Side-chain swaps in a nanobody against ribosomal protein bS6

A tryptophan on a β-strand is the most distinctive residue of this site on bS6, a small ribosomal subunit protein from Chloroflexota. Around it, the strands present a mix of aliphatic, aromatic and charged side chains. All structures here are predicted, and every change in ranking reflects a computed assessment of the interface, with nothing measured.

Target sequence: MLREYELVTIWNPDLGDEGVANAVERLKTSIQARGGEVTDTNVWGRRKLAYFIKKRAEGHYVVMQLKLDAARAAELESQLNINEDVLRHLLVRTDE

Starting nanobody: EVQLVESGGGLVQAGGSLRLSCVASGITIEGSPMAWYRQPPGNERDWVATIVDDAAGYADSVKGRFTVSRDNAKNTLYLQMNSLEPEDTATYYCWDLTNRIWGQGTLVTVSS

Numbering is sequential along each chain and follows no antibody scheme. Initially, the binder's CDR2 lies against target Trp44 and Tyr61, its CDR3 covers target Leu90, Val92 and Thr94, and its Tyr37 and Thr50 hydrogen-bond to target Glu6. Each candidate is made from the running best and compared with it. Swaps always refer to the binder.

Pro33→Thr, in CDR1, ranks better and becomes the running best. Both residues pack against target Leu90, so the contacts do not explain the gain. Threonine may keep a similarly compact footprint while freeing the backbone from proline's ring.

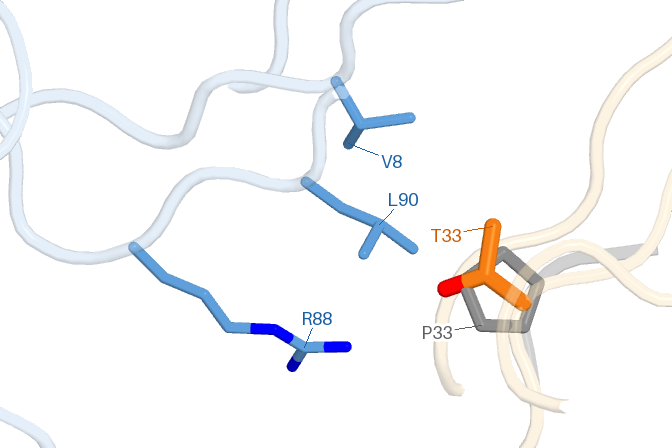
Pro33→Thr, with the old side chain in gray, the new one in orange and target Val8, Arg88 and Leu90 in blue. Only one of the repeated predictions is pictured each time, with dashes for its possible hydrogen bonds; the text goes by what most predictions agree on, which may be fewer bonds.

With Thr98→His in CDR3, the ranking is essentially unchanged. Threonine only grazes target Leu90, whereas histidine rests against it, as does binder Leu97 in this candidate. The extra contact brings no evident benefit, and Thr98 stays.

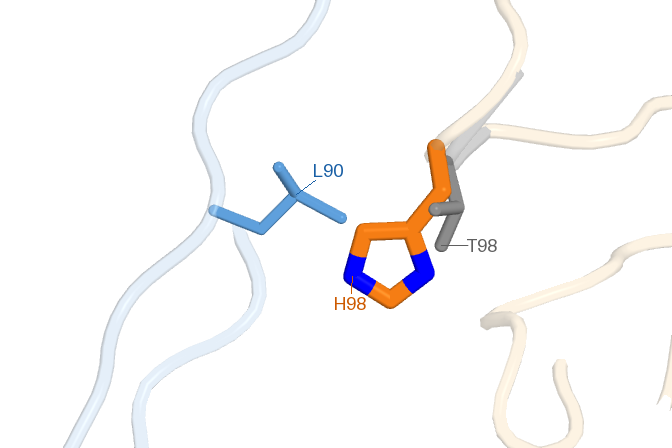
Thr98→His beside target Leu90.

Gly57→Asp, in CDR2, ranks far worse and is dropped. The glycine lightly touches target Asn42 and Trp44, and the variant cannot be placed reliably on the target. There is probably little room for a side chain here, particularly a carboxylate that needs water or a polar partner.

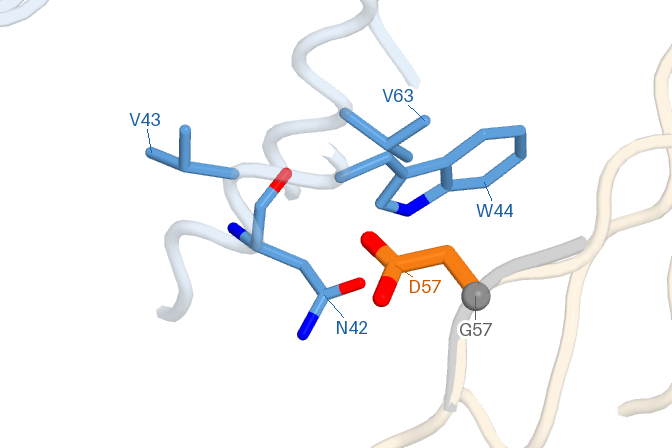
Gly57→Asp, overlaid on the earlier pose, with target Asn42, Val43, Trp44 and Val63.

The candidate carrying Val52→Tyr ranks far worse. This CDR2 valine nestles among target Val8, Trp44 and Tyr61, and with tyrosine no dependable complex is predicted. A phenol ring is likely too large for that hydrophobic recess, and valine is retained.

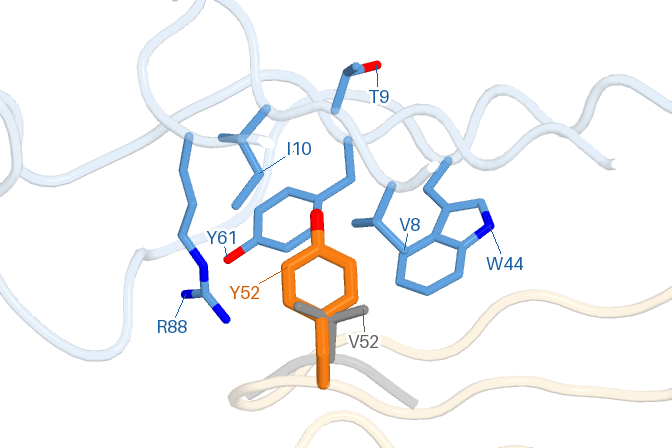
Val52→Tyr, overlaid on the earlier pose, with target Val8, Thr9, Ile10, Trp44, Tyr61 and Arg88.

Tyr58→Thr, also in CDR2, ranks better and is carried forward. Tyrosine's link to the target is a backbone hydrogen bond with Asn42, while threonine in this model only brushes that residue. The contacts offer no reason for the improvement, though they suggest that the aromatic ring is dispensable.

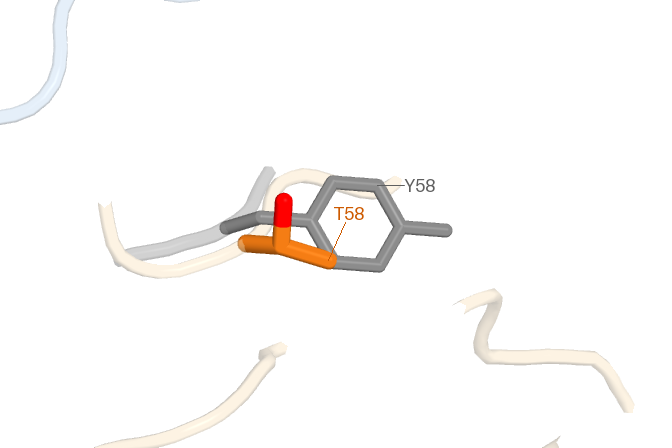
Tyr58→Thr, with no target residue near enough to be drawn.

Ala55→His/Trp95→Ser ranks far better, and both swaps enter the running best. In CDR2, histidine keeps alanine's packing on target Trp44, Arg47 and Tyr61 and adds a hydrogen bond to the backbone of target Lys48. Its flat, polar ring seems well suited to both roles. In CDR3, tryptophan lay against target Glu6, Val92, Arg93 and Thr94, while serine makes no persistent contact.

Elsewhere, binder Tyr37 gains a hydrogen bond to target Gln65 and packing on Thr94, and binder Thr50 gains packing on target Glu6. Removing the bulky indole may let the framework settle closer, but this candidate cannot apportion the credit between the swaps.

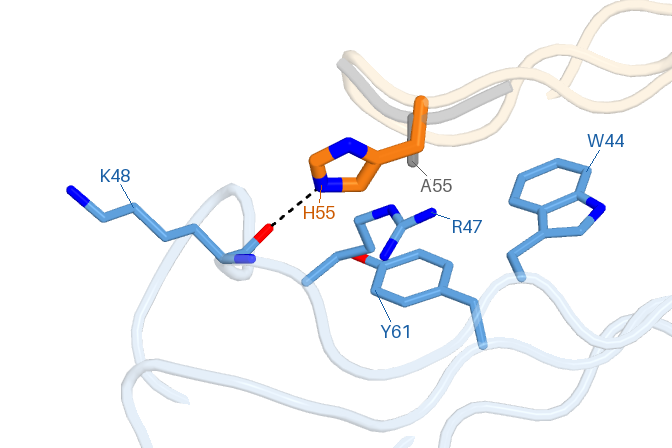
Ala55→His among target Trp44, Arg47, Lys48 and Tyr61.

Leu97→Val/Arg100→Tyr, both in CDR3, ranks far worse and is discarded. In the running best, Leu97 packs on target Glu6 and Val92, while Arg100 lies along Val92 and hydrogen-bonds to the backbone of target Leu91. The variant has no trustworthy pose. Valine has less reach than leucine and tyrosine lacks arginine's flexible, charged arm, so either could be responsible.

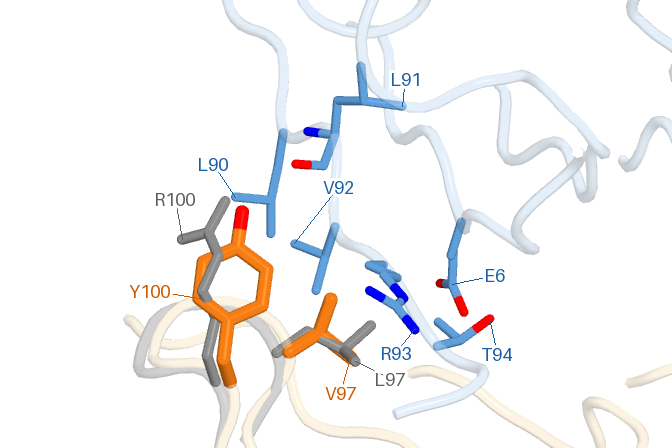
Leu97→Val/Arg100→Tyr, overlaid on the earlier pose, with target Glu6, Leu90, Leu91, Val92, Arg93 and Thr94.

On its own, Arg100→Ile ranks worse. The hydrogen bond to the target Leu91 backbone disappears, and packing on Val92 dwindles to a light touch. Arginine, which stays, apparently supplies both the length to lie across the valine and a donor at its tip, and isoleucine has neither.

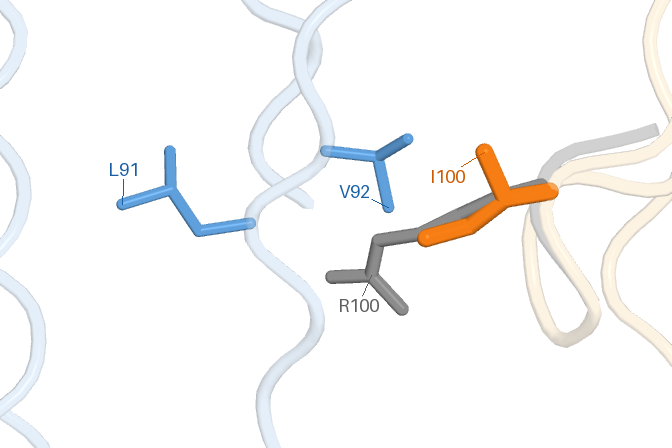
Arg100→Ile near target Leu91 and Val92.

Gly57→Asp, now tried with His55, Thr58 and Ser95 in place, again ranks far worse and is rejected. Glycine still sits just against target Asn42 and Trp44, and aspartate again leaves the pose uncertain. The nearby changes do not appear to have made room for it.

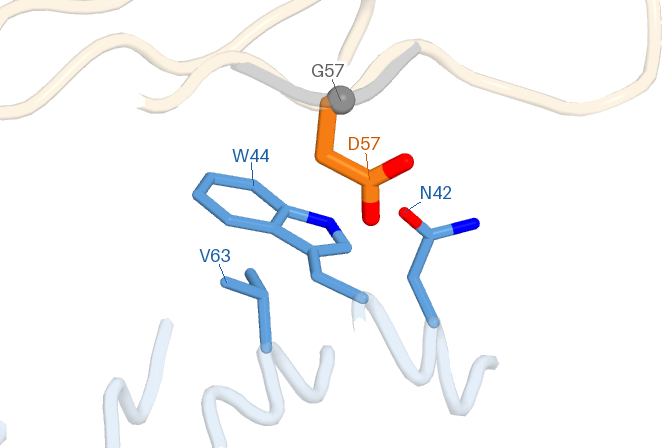
Gly57→Asp, overlaid on the earlier pose, with target Asn42, Trp44 and Val63.

For Val52→Gln, the ranking is far worse. Valine's packing on target Val8, Trp44 and Tyr61 gives way to a complex that cannot be modelled with confidence. Glutamine and tyrosine are both longer than valine and polar at the tip, which suggests that this recess prefers a small, nonpolar occupant. Val52 remains.

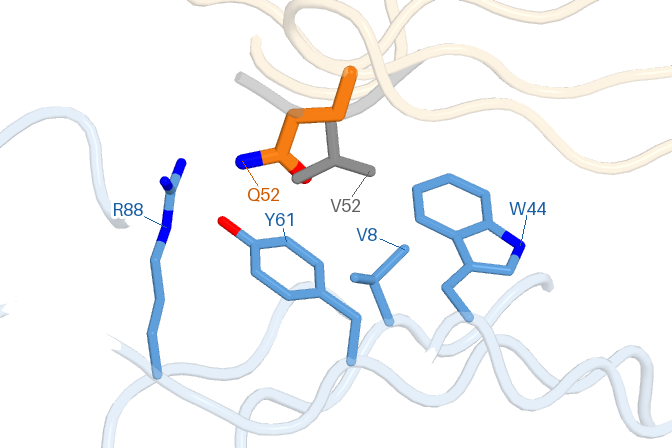
Val52→Gln with target Val8, Trp44, Tyr61 and Arg88.

Ala35→Phe/Leu97→Ile ranks far worse and is not kept. Ala35, in CDR1, just reaches target Glu6, and Leu97 packs on Glu6 and Val92. No reliable arrangement emerges for the variant. Phenylalanine could crowd the glutamate, or isoleucine's branch near the backbone could spoil the CDR3 fit, but neither swap is tested alone.

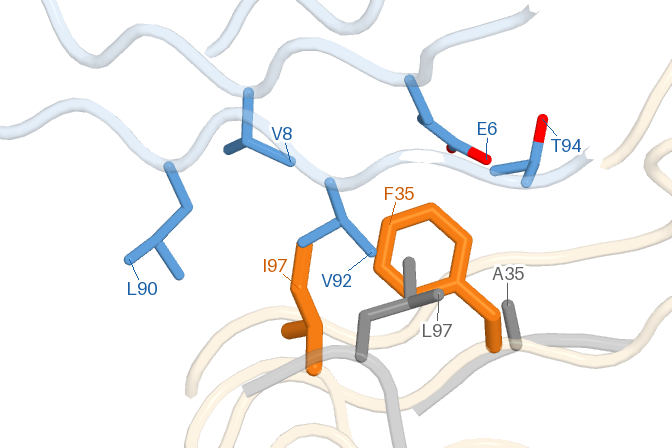
Ala35→Phe/Leu97→Ile with target Glu6, Val8, Leu90, Val92 and Thr94.

Ala56→Gln, in CDR2, ranks about level with the running best, which keeps its alanine. Either residue only skims target Trp44. The longer side chain presumably extends into solvent, where it is tolerated but contributes little.

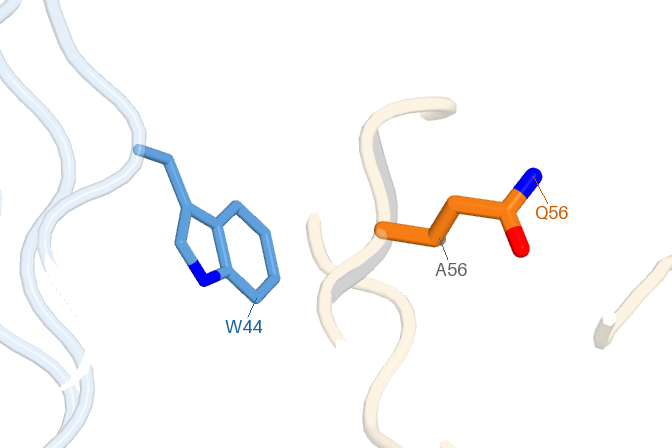
Ala56→Gln beside target Trp44.

His55→Lys ranks far worse, so histidine stays. Lysine reproduces the packing on target Trp44, Arg47 and Tyr61 and even the hydrogen bond to the Lys48 backbone. However, binder Asp53 loses its packing on target Ala50 and Tyr61, along with its hydrogen bond to Tyr61. A flexible cation may draw that aspartate away or sit poorly beside target Arg47. A swap can thus preserve its own contacts while disturbing a neighbour's.

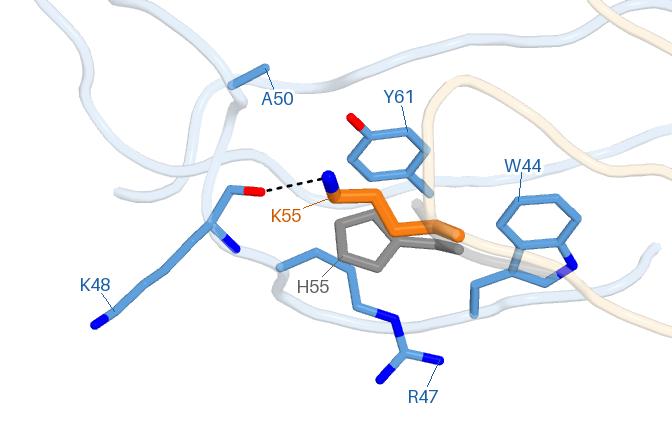
His55→Lys with target Trp44, Arg47, Lys48, Ala50 and Tyr61.

The candidate with Asp53→Glu/Arg100→Asn ranks far worse and is set aside. In CDR2, glutamate retains aspartate's packing on target Ala50 and Tyr61, its hydrogen bond to Tyr61 and its salt bridge with Arg88. Asparagine loses arginine's bond to the target Leu91 backbone and only grazes Val92 and Arg93. The hydrogen bond from binder Tyr37 to target Gln65 also goes. The losses at position 100 resemble those seen with isoleucine, although a cost from the longer acid at 53 cannot be excluded.

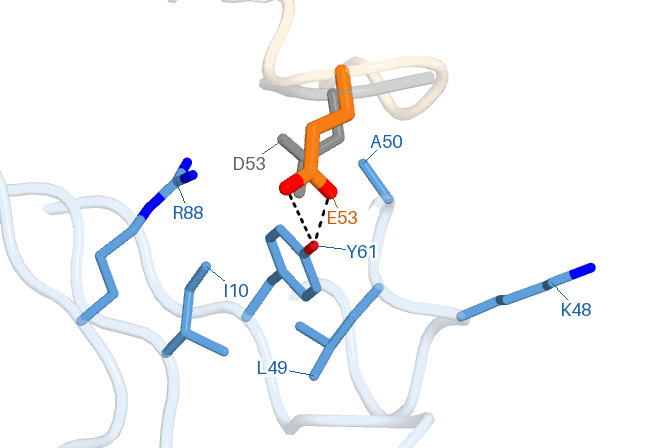
Asp53→Glu with target Ile10, Lys48, Leu49, Ala50, Tyr61 and Arg88.

His55→Gly/Thr98→Gln ranks worse, and neither swap is adopted. Glycine gives up the hydrogen bond to target Lys48 and the packing on Tyr61, leaving only faint contact with Trp44 and Arg47. Glutamine, like threonine, hardly meets target Leu90, so the visible losses are at position 55.

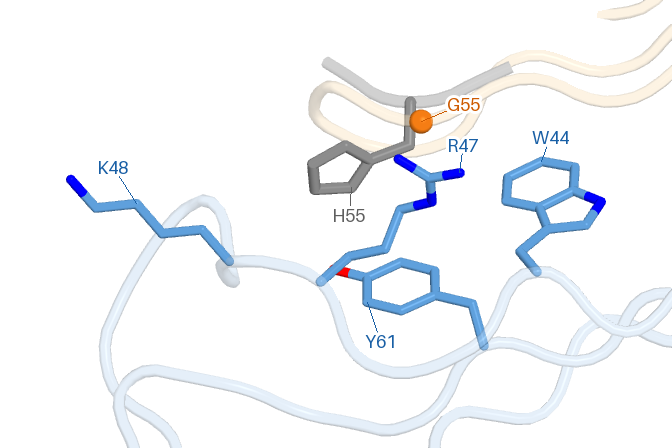
His55→Gly, from the paired swap, with target Trp44, Arg47, Lys48 and Tyr61.

His55→Gly alone also ranks worse and is dropped. The same packing and hydrogen bond vanish, so removing histidine is enough to account for the preceding result. Together with the lysine variant, this points to a preference for the compact, hydrogen-bonding ring.

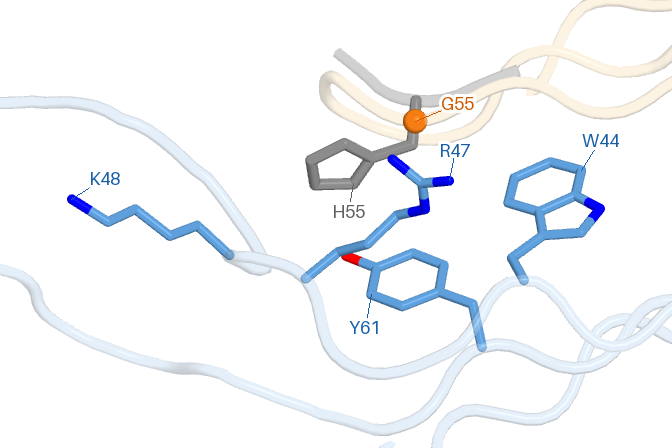
His55→Gly as a single swap, with target Trp44, Arg47, Lys48 and Tyr61.

The best design overall is Pro33→Thr/Ala55→His/Tyr58→Thr/Trp95→Ser. It ranks far better than the starting nanobody, and its interface is predicted with confidence. In that model, binder Thr58 makes the backbone hydrogen bond to target Asn42 seen earlier with tyrosine.

Final nanobody: EVQLVESGGGLVQAGGSLRLSCVASGITIEGSTMAWYRQPPGNERDWVATIVDDHAGTADSVKGRFTVSRDNAKNTLYLQMNSLEPEDTATYYCSDLTNRIWGQGTLVTVSS

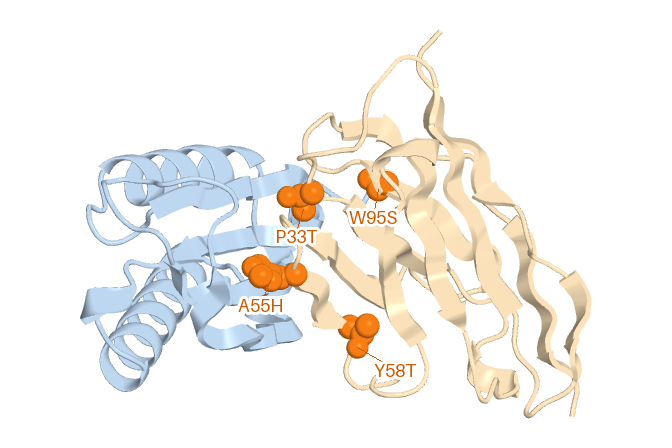
The final complex, with the target in pale blue, the binder in pale orange and the side chains that differ from the start as orange spheres.

Against this target, the predictions favor a closely fitted CDR2 around target Trp44 and Tyr61. That means a small hydrophobic valine at binder position 52, glycine at 57, and histidine at 55 to pack and reach the target Lys48 backbone. Binder Asp53 completes the patch by engaging target Tyr61 and Arg88. In CDR3, they favor a long hydrogen-bond donor at 100, where arginine spans target Val92 and the Leu91 backbone. Threonine is preferred to the starting residues at 33 and 58. Serine at 95 and keeping Leu97 and Ala35 are supported only by paired swaps.

The modelled interface also rests on untested binder positions. Tyr37 and Thr50 donate hydrogen bonds to target Glu6, Trp47 covers target Asp40, Asn42 and Gln65, Trp102 packs on target Thr94, and Arg45 pairs with target Glu96. Binder Glu44 remains near the like charge of target Glu4.

The predictions argue against longer, polar-tipped residues at 52, aspartate at 57, lysine or glycine at 55, and shorter replacements for Arg100. The larger side chains tried at 56 and 98 bring no predicted gain in binding.